A binder for this site on the putative mitochondrial redox protein FMP46, from Eremothecium, had to satisfy a chemically mixed surface. Aliphatic and aromatic side chains, which favor burial, lay beside glutamates, serines and loop backbone, which need polar partners if they are to give up water.

The target sequence was: MSLLRTLQMQPRVITVFAEHANVGAASEILGALKTASGPKCKVQVSTMFPTLEQLIYMSEINRTAVAAQVPRLSELLQKPSFSEEFSSPLAQCTQDGVWRSQGGLWVDWEKRLLGADGQSVHELLGSSTMTID

The starting design, a 67-residue minibinder with two helices, was: QSELRRILIRLMFFNSELRQQFRQSIAEELAKAGGEEKKAIKRRKKRMERIFDILEKILRTLLKALQ

Co-folded model of the target and the binder:
Amino acid sequence: MSLLRTLQMQPRVITVFAEHANVGAASEILGALKTASGPKCKVQVSTMFPTLEQLIYMSEINRTAVAAQVPRLSELLQKPSFSEEFSSPLAQCTQDGVWRSQGGLWVDWEKRLLGADGQSVHELLGSSTMTID
Amino acid sequence: QSELRRILIRLMFFNSELRQQFRQSIAEELAKAGGEEKKAIKRRKKRMERIFDILEKILRTLLKALQ
């Protein structure tokens, strides 16, 4: 199986960045995604801060929403990709002041959609498709 | 968008997952190692971080070209 064929077989991924899957914004987001994301979508929870590349991509989608969840976003975007903040536990990032406590972000990488609550899931994924799921 | 754009986005996600897994593995190795082993692990970490940087730059450049 080639790398290309393996990549073509992967499901569409929605990532939820949150300190814990079962509290706060993450619980709300995950609940909304169960009804909105459809059967060919993998929902993944990350308890680690995004890589720099992920953070850049997310900021291109909706910088305002990312900045509200990630204090000092502009400073972080200027750091080298290997800086300790990237891929560090979100609980540590909360203590360090670069992640808002009890907050979360969801990202549909392929559709370029991003939000911070369950309402945004319904508005963005619901409004972008008018199909029977 | 094109199938190429989808493949590149999936490759970007896969690369980010590999980088996170690599960082976790290195942290575990460093916790167990001592002396000269720590130095060797740190050198390997530096080499791999440079490789991840190059791959990320290539992927970002390709995605920009498709916008």

All structures and binding changes described here were computed, and none was measured in the laboratory. Each mutant was made from the template, the best binder up to that point, and compared with it.

The first mutant, Arg5Lys/Arg19Glu, had much weaker predicted binding. Binder Arg5 had sat near the like charge of target Arg112, while Arg19 had hydrogen-bonded to target Ser81. The mutant could not be placed reliably on the target, so neither mutation could be singled out.

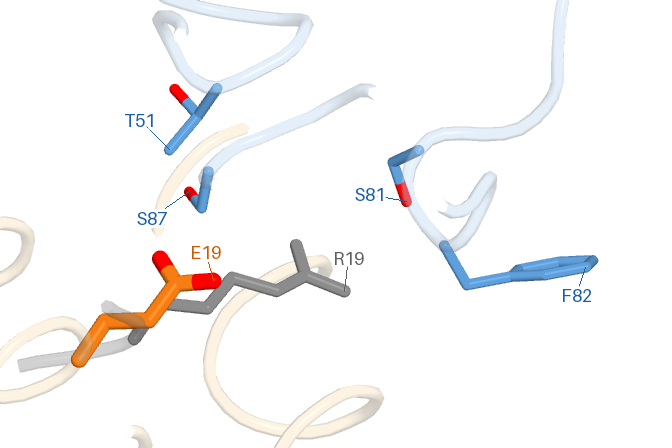
Arg19Glu near target Thr51, Ser81, Phe82 and Ser87, with the old side chain gray, the new one orange and target residues blue. Here and below, any dashes link polar atoms that lie close in one sampled model; some don't hold up in repeat predictions, and the text doesn't count them.

Phe14Val/Glu49Val lowered predicted affinity. The original side chains had only grazed target Leu7 and Phe82, respectively, and the mutant's binding geometry was uncertain. Valine favors helices less than either residue it replaced, which may have contributed.

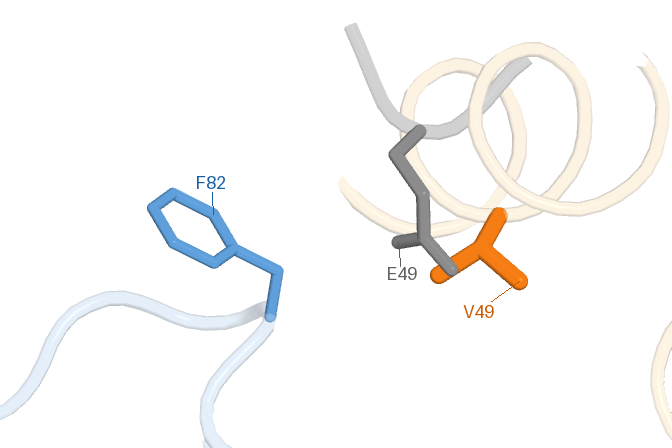
Glu49Val beside target Phe82.

Phe13Leu/Arg23Lys strengthened the modelled interaction and became the template. In the first helix, Leu13 kept the phenylalanine's packing against target Val13 and Trp109 but lost Gln44. Arg23 had hydrogen-bonded to target Ser87 and the backbone of Ser81 and Phe86, whereas Lys23 engaged the backbone of Glu84 and Phe86. Binder Met12 also gained contact with target Trp109, and binder Arg5 and Arg6 with Glu110. The smaller side chains may have let the helix seat better, though their contributions were not separated.

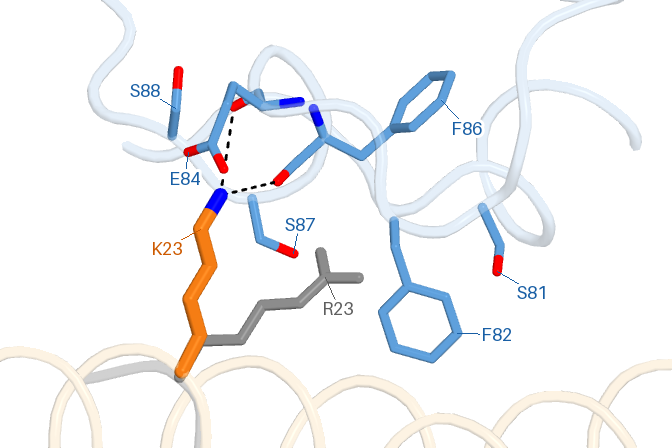
Arg23Lys at the target loop containing Ser81, Glu84, Phe86, Ser87 and Ser88.

With Leu11Met/Glu17His, predicted binding was weaker. Methionine packed against target Leu7 as leucine had, and neither residue at position 17 held a lasting contact in this comparison. The contacts did not explain the loss.

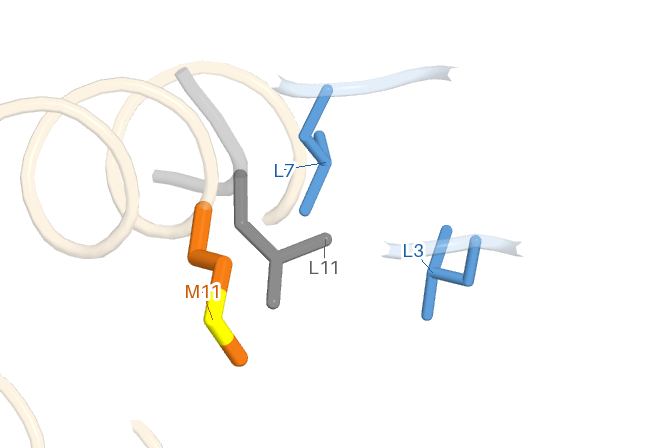
Leu11Met beside target Leu3 and Leu7.

Ile41Val increased predicted affinity and was carried forward. Neither side chain at this second-helix position made a persistent contact with the target, so any benefit of removing one carbon was presumably indirect.

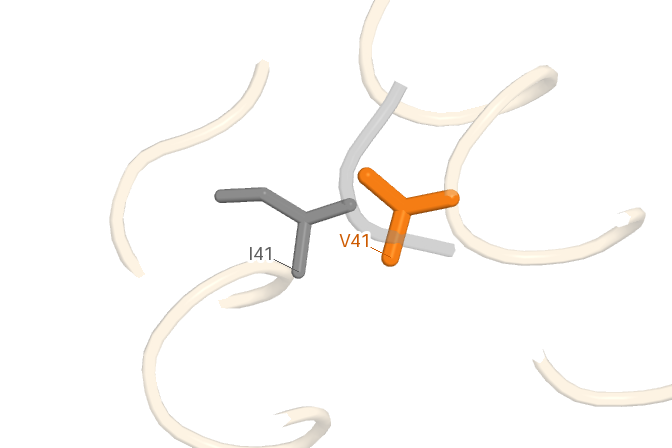
Ile41Val, with no target residue near enough to be shown.

Phe52Leu was predicted to be harmful. The leucine, in the second helix, packed against target Phe82, although the phenylalanine had made no regular target contact. An added contact thus did not guarantee a gain, perhaps because the ring had supported the binder's own fold.

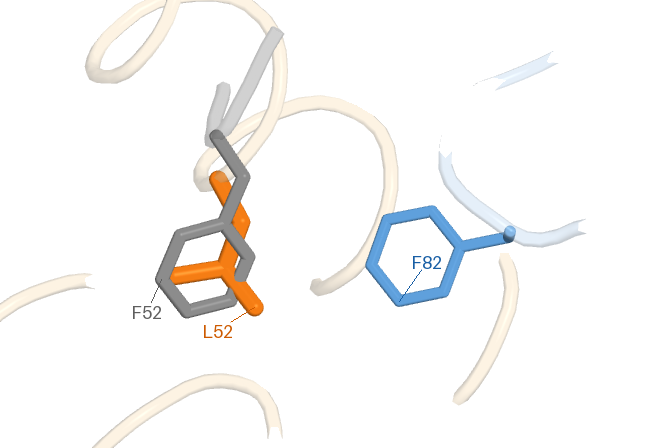
Phe52Leu next to target Phe82.

Lys23Tyr greatly weakened the modelled interaction. In the current template, the lysine hydrogen-bonded to target Ser88 and the backbone of Glu84 and Phe86, and formed a salt bridge with Glu84. Tyrosine merely lay against target Ser87, and binder Arg19 lost its bond to target Ser81. A neutral, rigid ring was probably a poor substitute for a flexible cation among these oxygen atoms.

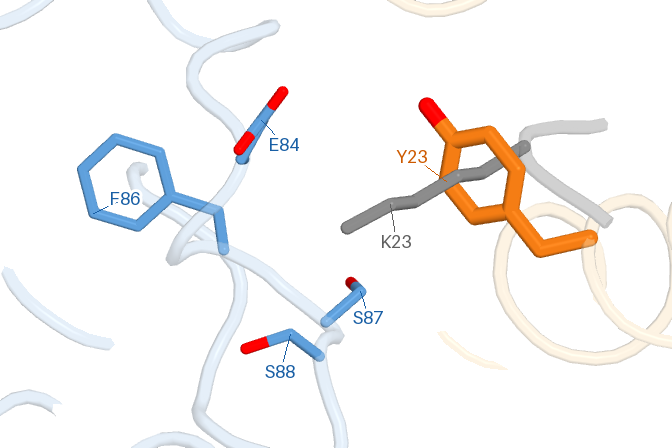
Lys23Tyr facing target Glu84, Phe86, Ser87 and Ser88.

Predicted affinity fell sharply with Met12Leu. Methionine had reached from the first helix to target Glu53, Tyr57 and Trp109, while leucine held none of them consistently. New polar contacts from binder Arg6, Ser16 and Glu17 did not compensate. Since both side chains are hydrophobic, the difference probably lay in methionine's longer, unbranched shape.

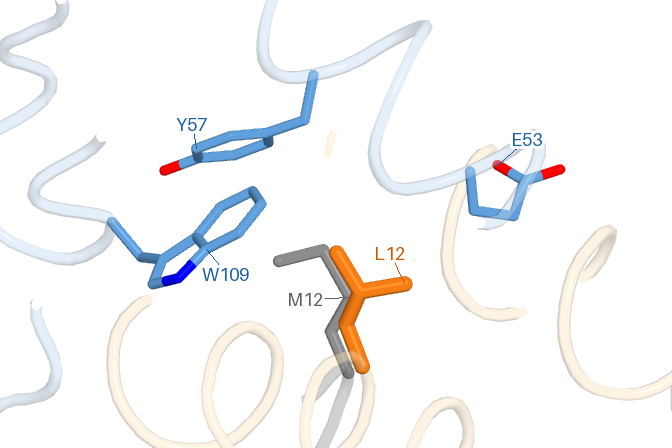
Met12Leu among target Glu53, Tyr57 and Trp109.

Arg6Gln/Leu11Asp also had far weaker predicted binding. Packing of position 6 against target Glu110 and of position 11 against target Leu7 both dwindled to marginal contact. Placing a carboxylate beside a leucine was a plausible cause, but it was not tested alone.

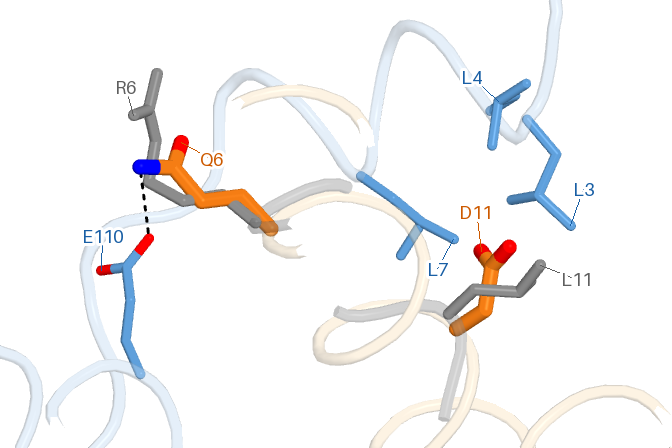
Leu11Asp and Arg6Gln near target Leu3, Leu4, Leu7 and Glu110.

Met12Leu/Arg19Val was predicted to be very harmful. Leu12 retained target Glu53 but missed both aromatic residues, and Val19 gave up the hydrogen bond to target Ser81 for a glancing contact with Ser87. Met12Leu had caused a large predicted loss by itself and could have accounted for this one.

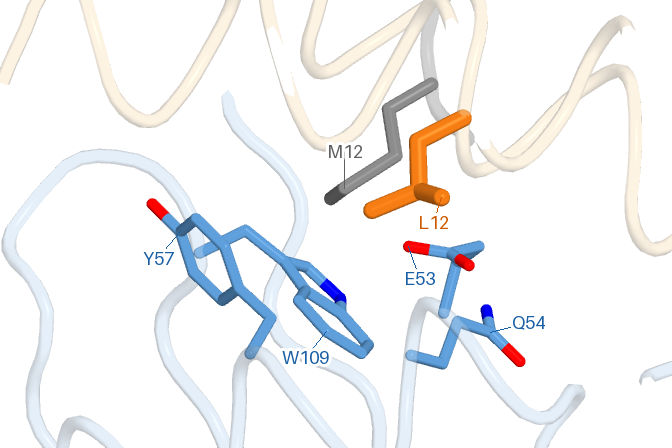
Met12Leu near target Glu53, Gln54, Tyr57 and Trp109.

Arg19Val/Gln20Asp left predicted affinity essentially unchanged, and the template was kept. Val19 again lacked the bond to target Ser81 but now packed against Thr51. Asp20 preserved the glutamine's contact with target Met48 and turned packing against Ser87 into a hydrogen bond. Several neighboring hydrogen bonds were exchanged as well. Arg19 therefore appeared replaceable, at least alongside Asp20.

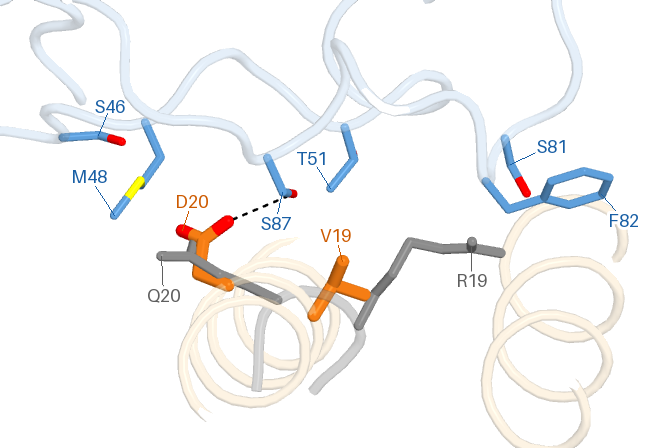
Gln20Asp and Arg19Val near target Met48, Thr51, Ser81 and Ser87.

The modelled interaction became much weaker with Glu3Asp/Glu49Phe. Locally little seemed amiss: Asp3 made firmer contact with target Gln8, and Phe49 packed against target Phe82 as the glutamate did in this template. However, binder Arg10 lost its hydrogen bonds to the backbone of target Leu7, Gln8 and Gln10. That loss may have mattered, although either mutation could have caused it.

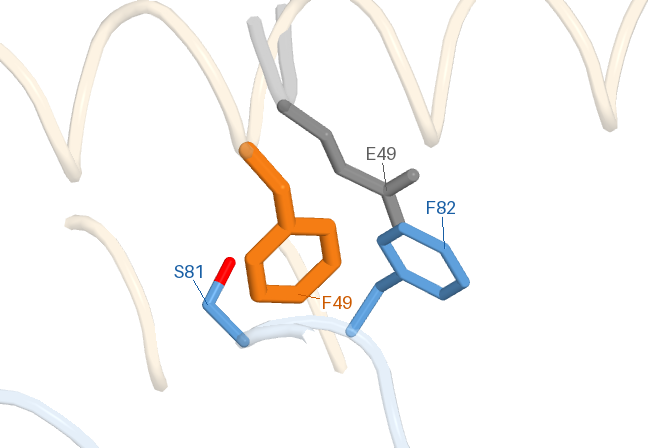
Glu49Phe beside target Ser81 and Phe82.

Lys23Leu reduced predicted affinity severely. Leucine only brushed target Ser87, and the lysine's bonds to target Glu84, Phe86 and Ser88 disappeared, as did that between binder Arg19 and target Ser81. Together with the tyrosine result, this suggested that the loop favored a long, positively charged hydrogen-bond donor.

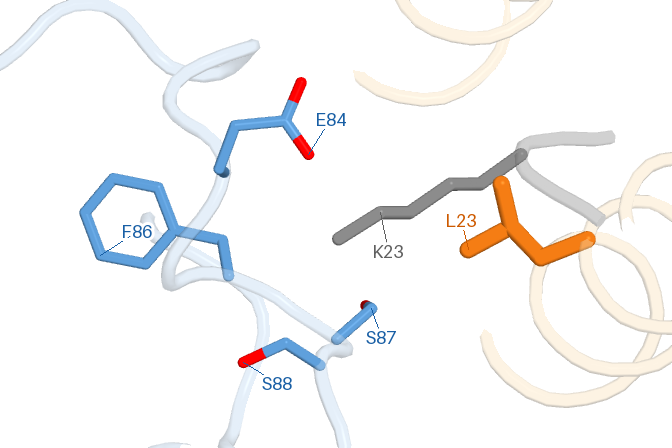
Lys23Leu facing target Glu84, Phe86, Ser87 and Ser88.

For Met12Ile/Asp53Gly, predicted binding was far weaker. Isoleucine maintained none of the methionine's contacts with target Glu53, Tyr57 and Trp109, consistent with a poor fit for branched side chains. Glycine also removed the hydrogen bond from binder Asp53 to target Ser81 and may have loosened the second helix, so the cost could have been shared.

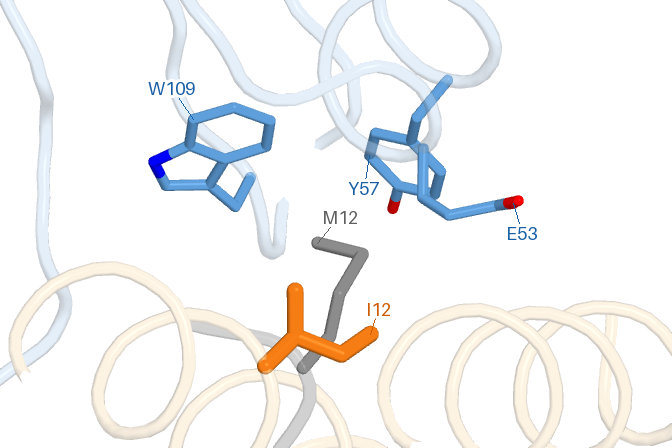
Met12Ile among target Glu53, Tyr57 and Trp109.

Ile9Thr/Glu56Arg was predicted to be harmless but offered no clear gain, and it was not adopted. Thr9 kept the isoleucine's contact with target Trp109 while losing Glu110. In the second helix, Arg56 replaced a like-charge pairing with target Glu53 by a salt bridge and also touched Ser81. Improved electrostatics may have offset poorer packing, or both effects may have been small.

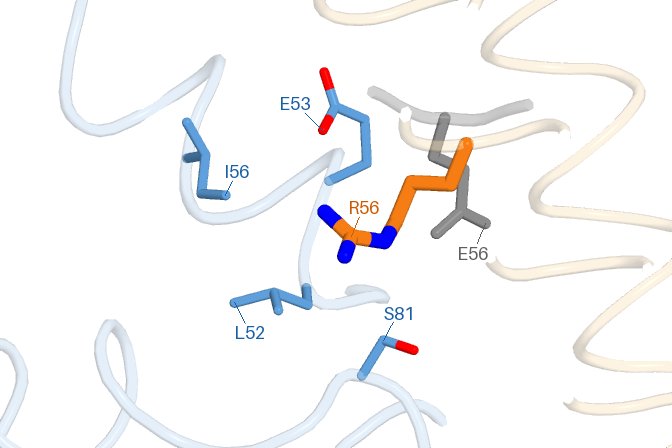
Glu56Arg near target Leu52, Glu53, Ile56 and Ser81.

Ile9Arg/Ser16Thr weakened the modelled interaction drastically. Ile9 had packed against target Trp109 and Glu110, and Ser16 had hydrogen-bonded to target Thr51 while resting against Gln54. No dependable arrangement emerged for the mutant. A bulky cation at position 9 or an extra methyl group at position 16 might have crowded the interface.

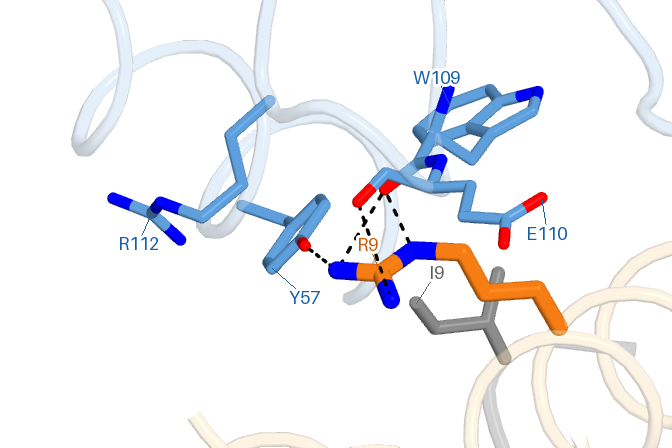
Ile9Arg near target Tyr57, Trp109, Glu110 and Arg112.

Arg6Asn/Lys64Arg gave stronger predicted binding and became the template. Asn6 packed against target Glu110 as the arginine had, and Arg64, late in the second helix, preserved the salt bridge to target Glu60. A guanidinium group can pair with a carboxylate through two hydrogen bonds, but the unchanged contacts did not reveal which mutation helped or why.

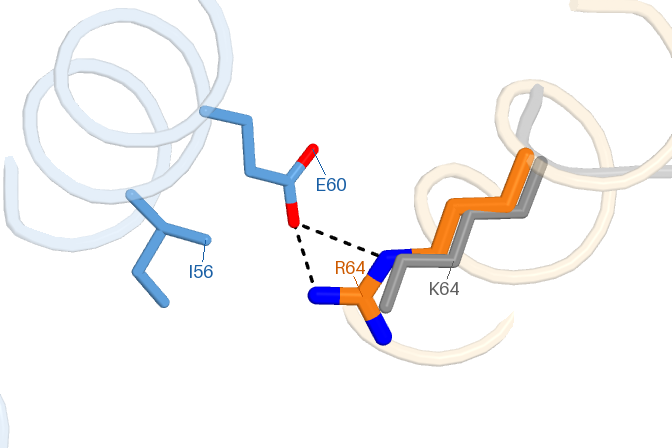
Lys64Arg beside target Ile56 and Glu60.

Leu63Ser was predicted to be strongly harmful. The leucine had made only light contact with target Tyr57, and serine had no stable partner on the target. So small a change in contact hardly explained the result. Leucine may also have stabilized the helix or its packing within the binder.

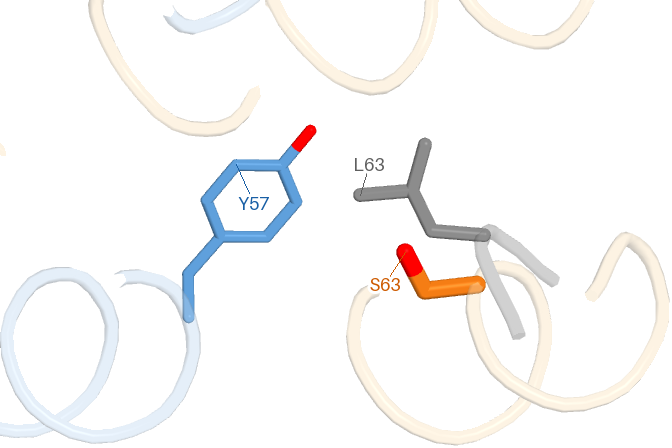
Leu63Ser near target Tyr57.

The best design overall therefore carried Arg6Asn/Phe13Leu/Arg23Lys/Ile41Val/Lys64Arg. Its predicted binding was much stronger than that of the starting design, and its interface was modelled with confidence.

Its sequence was: QSELRNILIRLMLFNSELRQQFKQSIAEELAKAGGEEKKAVKRRKKRMERIFDILEKILRTLLRALQ

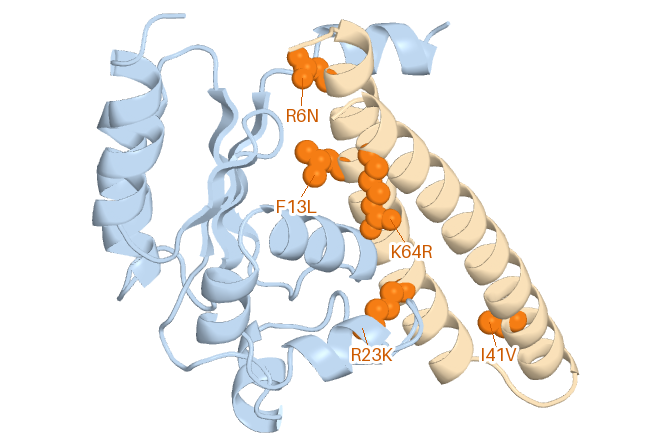
The final complex, with the target pale blue, the binder pale orange and the side chains that differ from the start shown as orange spheres.

The predictions favored a hydrophobic first-helix face flanked by polar anchors. The clearest preferences were for unbranched methionine at binder position 12, against target Glu53, Tyr57 and Trp109, and a flexible cation at position 23, with lysine serving the target's Glu84–Ser88 loop in the best design. Binder Ile9 and Leu13 completed the packing on target Trp109, while Ile7 and Leu11 covered target Leu7. Binder Arg10, never itself mutated, bonded to the target's backbone and Glu110, and the small hydroxyl side chain of Ser16 met target Thr51. On the second helix, Asp53 bonded to target Ser81, and Arg60 and Arg64 paired with target Glu53 and Glu60.

The predictions argued against branching at binder position 12, aromatic or aliphatic replacements at 23, and swapping Phe52 for leucine or Leu63 for serine, despite their limited target contact. Charge at positions 9 and 11 was also suspect, although it was examined only in double mutants.